Researcher: The target is a methyltransferase FkbM domain-containing protein from Bacteria candidate phyla.

Target sequence: MKIFLDIGAHVGQTTKIALEEKYGFDKVYCFEPVEECSNVLKKIEDTRVIVCEYGLWSENCTKQIFNPGSKGASVFADKFRDTPESREIKLVSAGDWFAQNLKPEDQVYLKINCEGAECAILDNLINSGEYKKVNVLMVDFDVRKIPSQKHLMAEMKTRLNKLDIPKIFYIDEYHLGKGTHSYFTHYWLDNS

Starting nanobody, numbered sequentially like the target: QVQLQESGGGLVQAGGSLRLSCAASAANLIVVEMGWYRQAPGKERAAAAAADIVGSTEAADSVKGRFTISRDNAKNTVYLQMNSLKPEDTAVYYCAALVLGRRFRTYWGQGTQVTVSS

This is the structural model for those sequences.
């Protein structure tokens, strides 16, 4: 099957684009641990959409998410100057999820935009070998905005570039001057 | 079935302020996100600011700190407070609404001219 994984789906802005008929996805999995956001996603009537009311991580766990409900919500408190409101969320091992839900013959499009969890997810997919199922990767390294995590971006890009992932899009390299989420999602889907 | 009513444009001196408003008529539909795009003469339409149904907002880097978007979910209405206006802000401003019915659909307003004189 042709499968889109929307990690950090929020209220469906990327999901909407993935559902366009020209892209031909058979399934669109929306990962969103924040209830207010996932409740909007569940109202999508398209039968290709599967809403996962949890996030992905390097293991099964619970964590505090800070500034819940915003696009900038993160599990890393030092992203924020003050002590923002927080809420407990469920996280699932990315490698385990891939092993249970994806087949080697699937065409997998993996979008990671989850405000700091990207390195933990990618590390787990690399170490488990499940990254081999990914045909197209788009990742936004939002760790660049998080003081405790910003050193991880360059290291992870180096690791990814040594792998046999057929196509990788680094959103931070395309953000210059064109600032819309819709533009970037259409760009990388159209160029895959 | 969805109509957008825009208001608030006009001519203002540099350093001045304007407030744009856009109301969506979307009975029995979920308005997932509303916002403003702008198109300067000879340029592509670009996002200025957006507010979604859960209260998250975004603004383009070129307007951060000067433009503030707010949303009244009960009225399906967004407001764009534009302060410290510059001649570079001169554009047609289009309201846009992302609406979830049977499927996602984006609706556009007719546009309102904002002109900032030096």
């Amino acid at each position: 099957m042709k499968i889109f994984l929307d990690i950090g789906a929020h209220v469906g802005q990327t999901t909407k684009i993935a559902l366009e008929e020209k892209y031909g996805f058979d399934k669109v999995y929306c990962f969103e641990p924040v209830e207010e956001c996932s409740n909007v996603l569940k109202k999508i009537e398209d039968t290709r959409v599967i809403v996962c009311e949890y996030g992905l991580w390097s293991e099964n766990c619970t964590k505090q998410i800070f500034n819940p409900g915003s696009k900038g919500a993160s599990v890393f408190a030092d992203k924020f100057r003050d002590t923002p409101e927080s809420r407990e969320i469920k996280l699932v091992s990315a490698g385990d999820w891939f092993a249970q839900n994806l087949k080697p013959e699937d065409q997998v499009y993996l979008k990671i935009n989850c405000e700091g969890a990207e390195c933990a997810i990618l590390d787990n997919l690399i170490n488990s070998g499940e990254y081999k199922k990914v045909n197209v990767l788009m990742v936004d390294f939002d760790v660049r905005k998080i003081p405790s995590q910003k050193h991880l971006m360059a290291e992870m890009k180096t690791r990814l570039n040594k792998l046999d992932i057929p196509k990788i899009f680094y959103i931070d390299e395309y953000h210059l001057g064109k600032g819309t989420h819709s533009y970037f999602t259409h760009y990388w889907l159209d160029n895959s | 079935q969805v109509q957008l009513q825009e208001s608030g444009g006009g001519l203002v001196q540099a350093g001045g302020s304007l407030r744009l408003s856009c109301a969506a008529s979307a009975a029995n539909l979920i308005v997932v996100e509303m916002g403003w795009y702008r198109q300067a003469p000879g340029k592509e339409r670009a996002a200025a600011a957006a507010a979604d149904i859960v209260g998250s907002t975004e603004a383009a880097d070129s307007v951060k700190g000067r433009f503030t978007i707010s949303r009244d979910n009960a009225k399906n209405t967004v407001y764009l407070q534009m302060n410290s206006l510059k001649p570079e802000d001169t554009a047609v401003y289009y309201c846009a609404a992302l609406v979830l019915g049977r499927r996602f659909r984006t609706y556009w307003g007719q546009g309102t001219q904002v002109t900032v004189s030096s």

Modeller: Every structure and binding effect discussed here is predicted by computation, not measured.

Researcher: In the nanobody's CDR3, Leu100 rests against the target's Lys43 and Ile44. What does Leu100Asn do to target engagement?

Modeller: It is predicted to weaken engagement greatly, leaving no reliable bound structure. Asparagine is similar in size but polar, so it probably suits isoleucine and the hydrocarbon stem of lysine poorly. The starting design remains the incumbent.

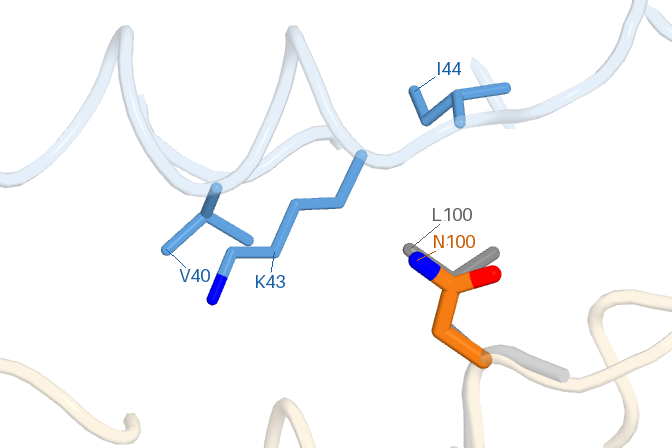
Leu100Asn is overlaid on the incumbent's pose near Val40, Lys43 and Ile44, with the old side chain gray, the new one orange and target residues blue. Here and below, any dashes link polar atoms that lie close in one sampled model; some don't hold up in repeat predictions, and the text doesn't count them.

Researcher: Asp52 in CDR2 hydrogen-bonds to the target's His10 and touches Val11. Does Asp52Tyr gain or lose affinity?

Modeller: It loses a great deal of predicted affinity, and its placement becomes uncertain. A bulky ring probably cannot fit where the short carboxylate meets the histidine.

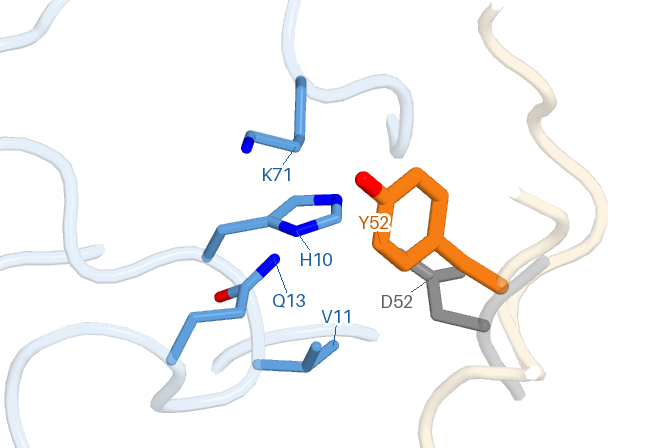
Asp52Tyr is shown with the target's His10, Val11, Gln13 and Lys71.

Researcher: Glu33 in CDR1 hydrogen-bonds to the target's Gln13 and forms a salt bridge with Lys71. How does a variant bind with Glu33Asp plus Leu100Val, at the Lys43 and Ile44 contact?

Modeller: Far more weakly than the incumbent in the prediction, with no trustworthy pose. Both mutations keep their chemistry but shorten the side chain, so either might fall short of its partners.

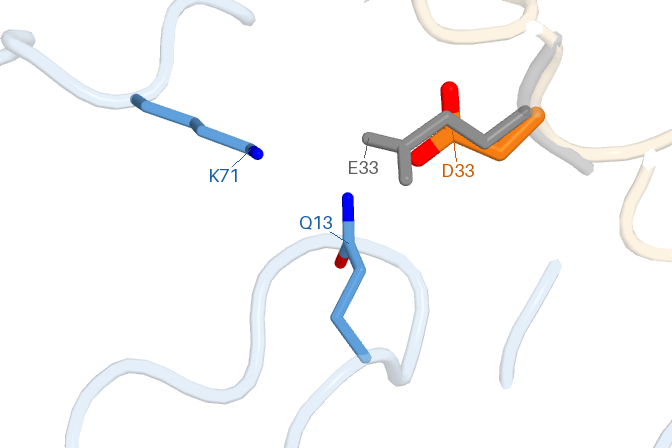
Glu33Asp is overlaid on the incumbent's pose beside the target's Gln13 and Lys71.

Researcher: Leu98 in CDR3 lies against the target's Lys16. What do you expect from Leu98Glu together with Leu100Val?

Modeller: Probably weaker engagement, again without a dependable pose. Glutamate could in principle pair with the lysine, but it gives up leucine's nonpolar surface. Since Leu100Val comes with it, neither mutation can be blamed alone.

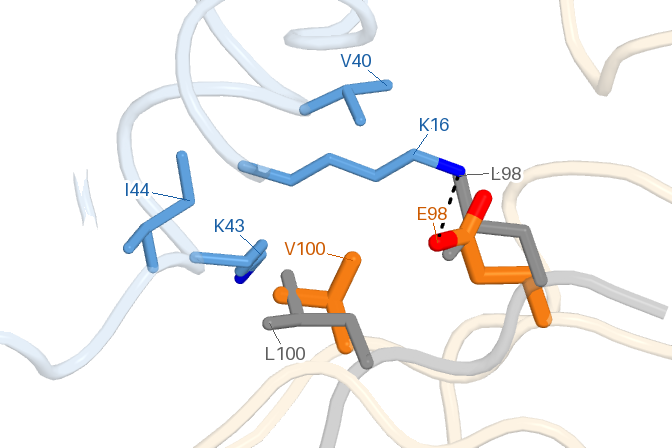
Leu98Glu and Leu100Val appear with the target's Lys16, Val40, Lys43 and Ile44.

Researcher: Ser56 in CDR2 touches the target's Ser70 and hydrogen-bonds to the Lys71 backbone. Is affinity gained or lost with Ser56Asn plus Asp52Ser, at the His10 contact?

Modeller: Predicted affinity falls sharply, and no convincing complex emerges. Serine may be too short to replace the aspartate, while asparagine may disturb the backbone hydrogen bond. This variant cannot separate those possibilities.

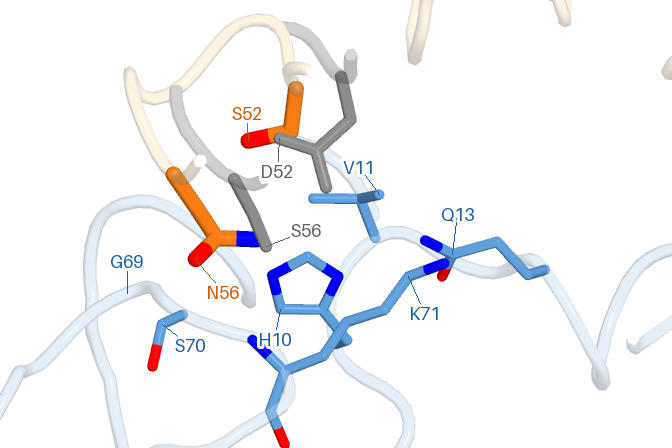
Asp52Ser and Ser56Asn are drawn with target residues including His10, Gln13, Ser70 and Lys71.

Researcher: Thr106 in CDR3 only grazes the target's Lys16. How does binding compare with Thr106Glu plus Ser56Asp, beside Ser70 and Lys71?

Modeller: Modelled binding is about the same, so the incumbent stays. Glu106 forms a salt bridge with Lys16. Asp56 keeps the bond to the Lys71 backbone, adds one to Ser70 and lies against both residues. However, the nanobody's Glu58 loses its packing against Lys71, so gains and losses may cancel.

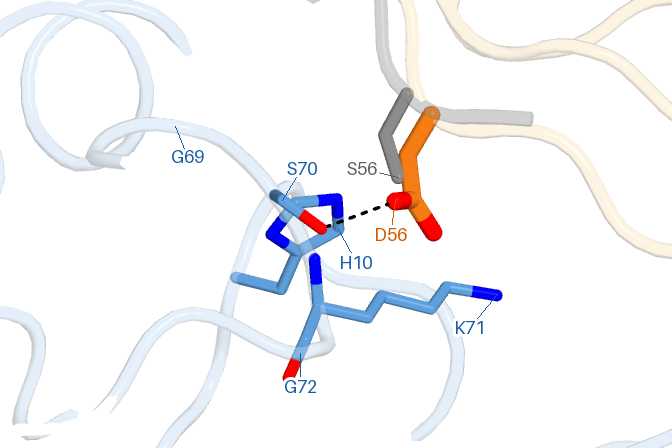
Ser56Asp is shown near the target's His10, Gly69, Ser70, Lys71 and Gly72.

Researcher: Ile30 in CDR1 leans on the target's Lys43. What follows for engagement from Ile30Asn?

Modeller: Probably much weaker engagement, with the bound position unresolved. Lysine is charged at its tip but nonpolar along its stem, and isoleucine likely covers that stem better than a polar amide can.

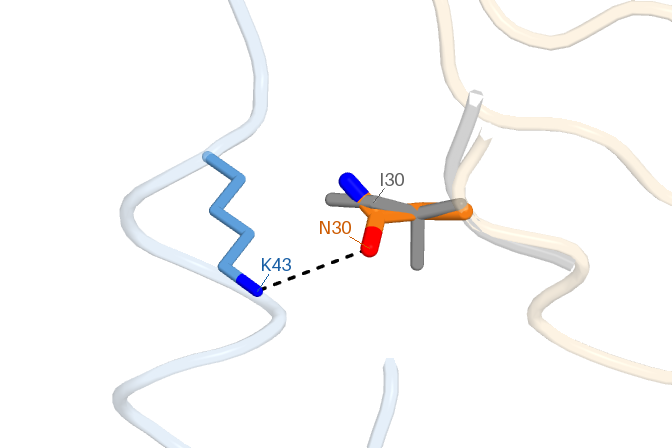
Ile30Asn is shown beside the target's Lys43.

Researcher: Phe104 in CDR3 sits against the target's Lys16 and Ile44. Does affinity rise or fall with Phe104Ile plus Ser56Arg, at the Lys71 backbone contact?

Modeller: It is predicted to fall steeply, and there is no credible pose. Isoleucine lacks the ring's broad face, and arginine brings bulk and positive charge close to Lys71. Either or both could be responsible.

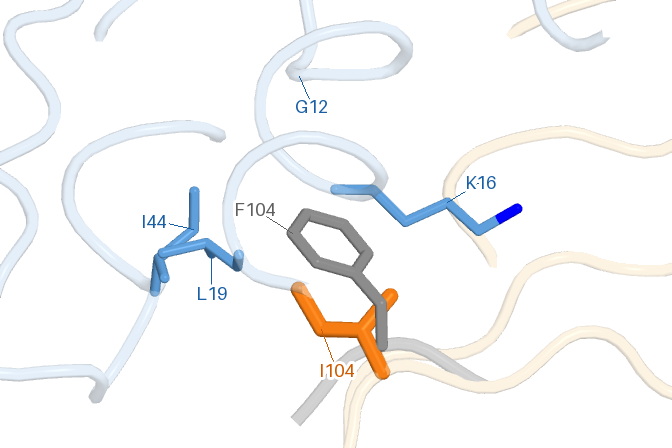
Phe104Ile is overlaid on the incumbent's pose among the target's Gly12, Lys16, Leu19 and Ile44.

Researcher: Val54 in CDR2 nestles against the target's Val11, Glu36 and Cys37. How does Val54Asn bind?

Modeller: Much more weakly than the incumbent, by prediction, and without a settled position. An amide entering this partly nonpolar site probably sheds water without finding hydrogen bonds to compensate.

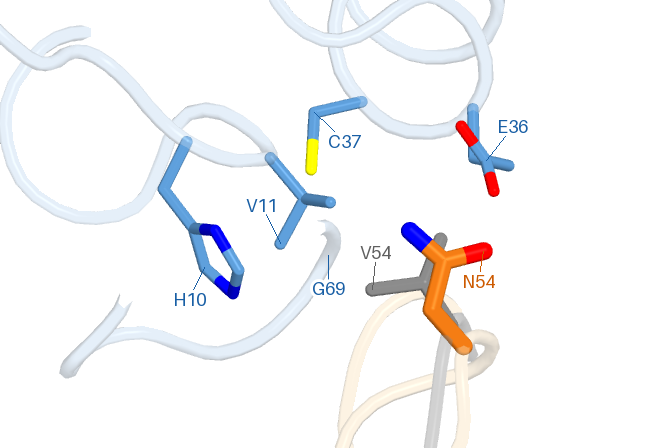
Val54Asn is overlaid on the incumbent's pose near the target's His10, Val11, Glu36, Cys37 and Gly69.

Researcher: Val32 in CDR1 also contacts the target's Val11. What is the consequence of Val32Leu?

Modeller: Engagement is expected to weaken greatly, and no reliable complex forms. Both side chains are hydrophobic, so shape is the likely issue. Leucine is longer and branches farther out, which may crowd a close fit.

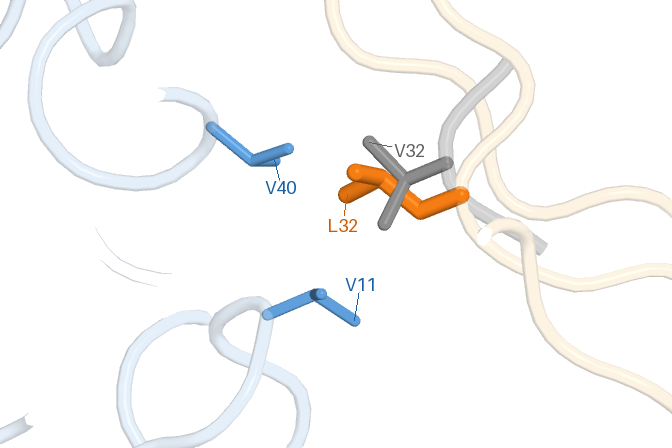
Val32Leu appears with the target's Val11 and Val40.

Researcher: Take Val54Arg, at the Val11, Glu36 and Cys37 site, with Ser56Lys, beside Ser70 and Lys71. Does that gain or lose affinity?

Modeller: It loses heavily in predicted affinity, with no clear docking position. Although Glu36 offers arginine a possible partner, long, positively charged side chains may be hard to accommodate so near Val11 and Lys71. Their separate effects are unknown.

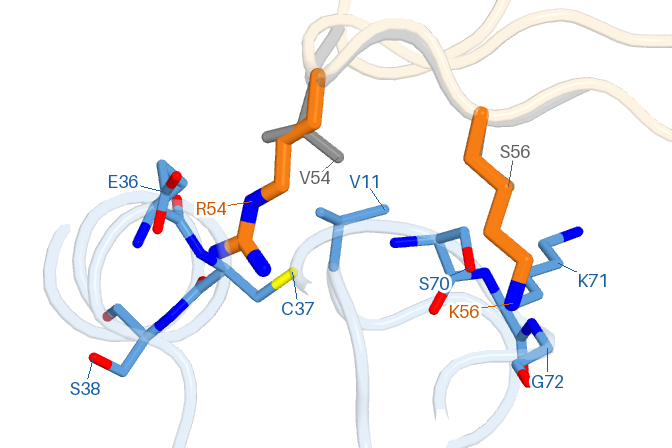
Val54Arg and Ser56Lys are overlaid on the incumbent's pose near target residues including Val11, Glu36, Cys37 and Lys71.

Researcher: Ile53 in CDR2 just brushes the target's Val40. How does Ile53Ser compare in binding?

Modeller: It is modelled as binding far more weakly, with an uncertain pose. So faint a contact doesn't explain that. Isoleucine may help shape the loop or shield neighbouring contacts from water.

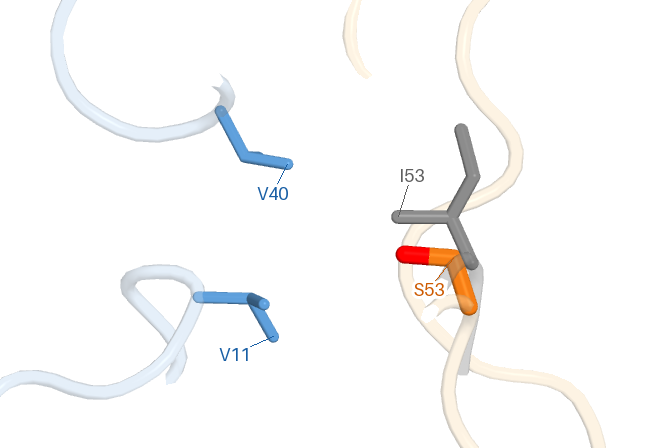
Ile53Ser is shown with the target's Val11 and Val40.

Researcher: What happens to engagement with Ser56Asn alone, where serine meets the target's Ser70 and the Lys71 backbone?

Modeller: Probably much weaker engagement, with no dependable structure. This mutation could therefore account for the earlier loss with Asp52Ser, whose own effect stays unknown. Similarly sized aspartate was tolerated here alongside Thr106Glu, so charge or hydrogen-bonding pattern may matter more than size near Lys71.

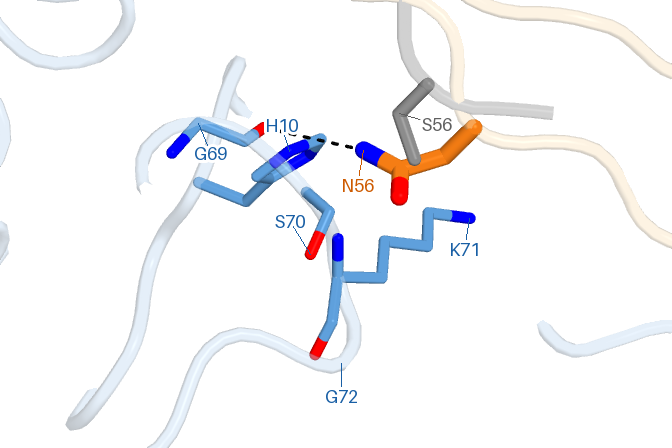
Ser56Asn is drawn near the target's His10, Gly69, Ser70, Lys71 and Gly72.

Researcher: Back at Thr106, with its faint contact to the target's Lys16, does Thr106Asp gain or lose affinity?

Modeller: It gains predicted affinity and becomes the incumbent. Asp106 forms a salt bridge with Lys16, probably adding attraction where threonine offered little. Glutamate made that bridge too, but came with Ser56Asp, so the two acids cannot be compared directly.

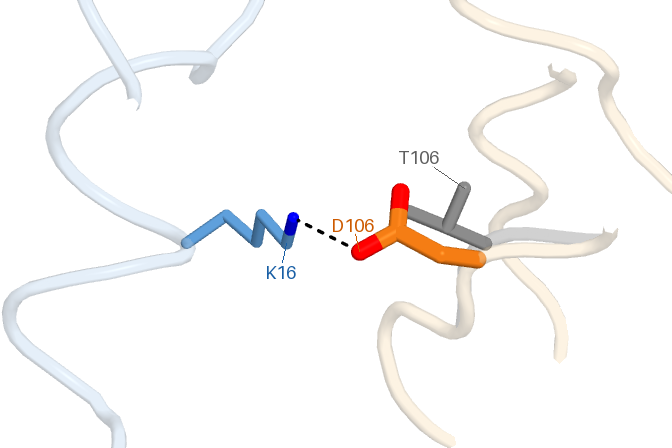
Thr106Asp is shown beside the target's Lys16.

Researcher: Arg102 in CDR3 makes only glancing contact with the target's Glu45. How does Arg102Gly bind against the new incumbent?

Modeller: Far more tightly, according to the prediction, and it is carried forward along with Asp106. The Gly102 backbone hydrogen-bonds to the Glu45 backbone. Glycine can adopt angles that other residues disfavor, which may let the loop settle into that bond. Arginine had no steady salt bridge to lose, despite the nearby opposite charge.

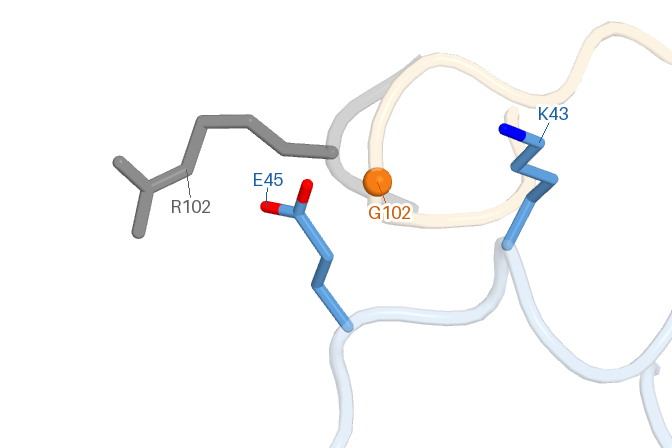
Arg102Gly appears with the target's Lys43 and Glu45.

Researcher: Ala50 in CDR2 has no lasting target contact, while Val54 meets the target's Val11, Glu36 and Cys37. What do Ala50Leu and Val54Met together do to engagement?

Modeller: Probably stronger engagement, and both join the incumbent. Leu50 only skims the target's Thr180. Met54 keeps Glu36 and Cys37 and trades Val11 for His10 and Gly69. Elsewhere, the nanobody's Glu58 gains a hydrogen bond to the target's His181 backbone, and Leu100 picks up Val40. Flexible, nonpolar methionine may fill its site more fully without the polarity of asparagine or arginine, but neither mutation can take the credit alone.

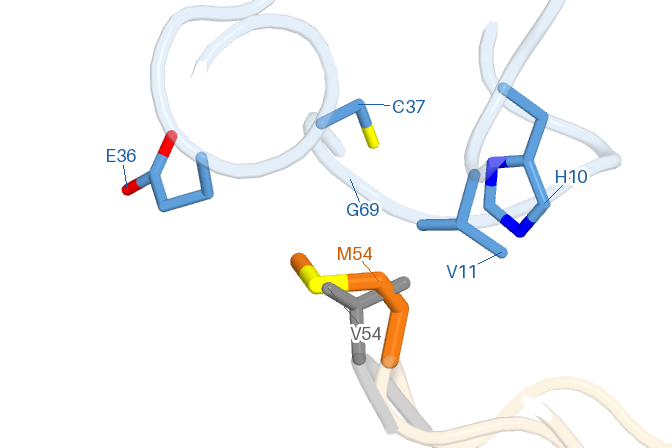
Val54Met is shown among the target's His10, Val11, Glu36, Cys37 and Gly69.

Researcher: In this incumbent, Ile53 lightly touches the target's Val11. Does Ile53Gln gain or lose affinity?

Modeller: It loses predicted affinity, so isoleucine stays. Gln53 grazes Val11 and Val40, a difference too small to explain the result. Together with the serine variant, it suggests that this position prefers a hydrophobic side chain.

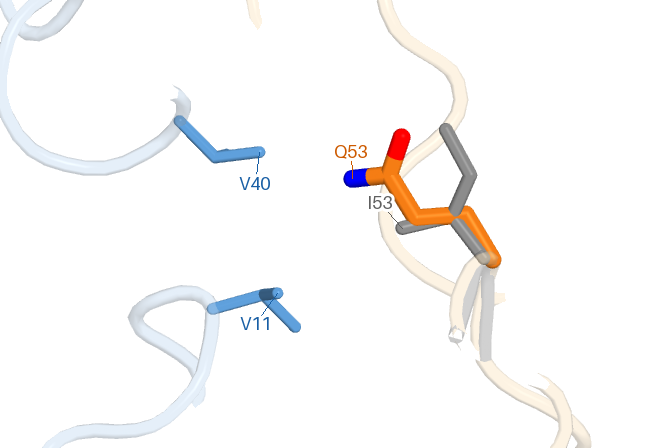
Ile53Gln is drawn with the target's Val11 and Val40.

Researcher: Leu100 now lies against the target's Val40, Lys43 and Ile44. How does a variant bind with Leu100His plus Ile53Val, near Val11?

Modeller: It is predicted to bind far more weakly than the incumbent. Val53 still brushes Val11, while His100 keeps leucine's partners and adds hydrogen bonds to the backbones of Val40 and Ile44. Those contacts don't explain the loss. Burying a polar ring may cost more than the bonds repay, as would fit the asparagine result, but shortening residue 53 could also contribute.

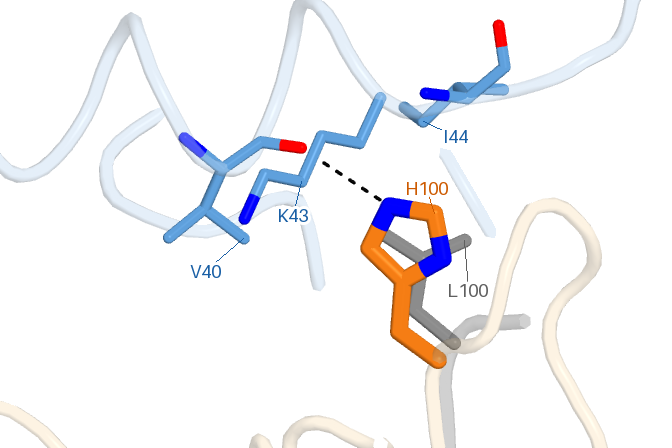
Leu100His is shown against the target's Val40, Lys43 and Ile44.

Researcher: Which design is best overall?

Modeller: The one carrying Ala50Leu, Val54Met, Arg102Gly and Thr106Asp. It is predicted to bind far better than the starting nanobody, with a confidently modelled interface.

Its sequence is: QVQLQESGGGLVQAGGSLRLSCAASAANLIVVEMGWYRQAPGKERAAAALADIMGSTEAADSVKGRFTISRDNAKNTVYLQMNSLKPEDTAVYYCAALVLGGRFRDYWGQGTQVTVSS

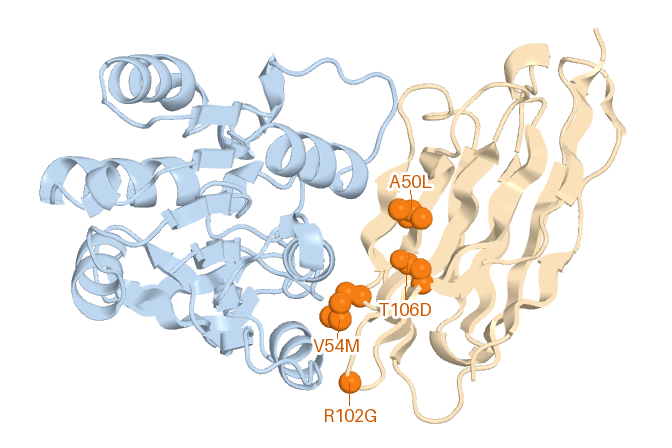
The final complex shows the target in pale blue, the nanobody in pale orange and the side chains that differ from the start as orange spheres.

Researcher: What does this target want from a binder?

Modeller: The predictions favor closely fitted hydrophobic side chains along the target's helices. The nanobody's Ile30 and Leu100 cover Lys43, with Leu100 also reaching Val40 and Ile44. Leu98 and Phe104 lie against Lys16, and Phe104 extends to Gly12 and Ile44. Compact Val32 meets Val11, and Met54, introduced with Leu50, sits among His10, Glu36, Cys37 and Gly69. Position 53 does best with isoleucine despite its faint contact.

They also favor acidic and small polar residues with specific partners. The nanobody's Asp52 hydrogen-bonds to the target's His10 and Gln13, Glu33 to Gln13, and Ser56 to the Lys71 backbone. Glu58 pairs with Lys71 and bonds to the His181 backbone, beside the Thr180 that framework Ala47 touches. Asp106 pairs with Lys16, and Gly102 bonds backbone to backbone with Glu45. Those last two gains came at positions that previously only grazed the target.

They disfavor the polar replacements tried at nanobody positions 30, 53, 54 and 100, extra bulk at 32 or 52, and asparagine at 56. Positive charge at 54 or 56, glutamate at 98 and smaller side chains at 33, 52, 100 or 104 also look unpromising, though those appear only in paired mutations.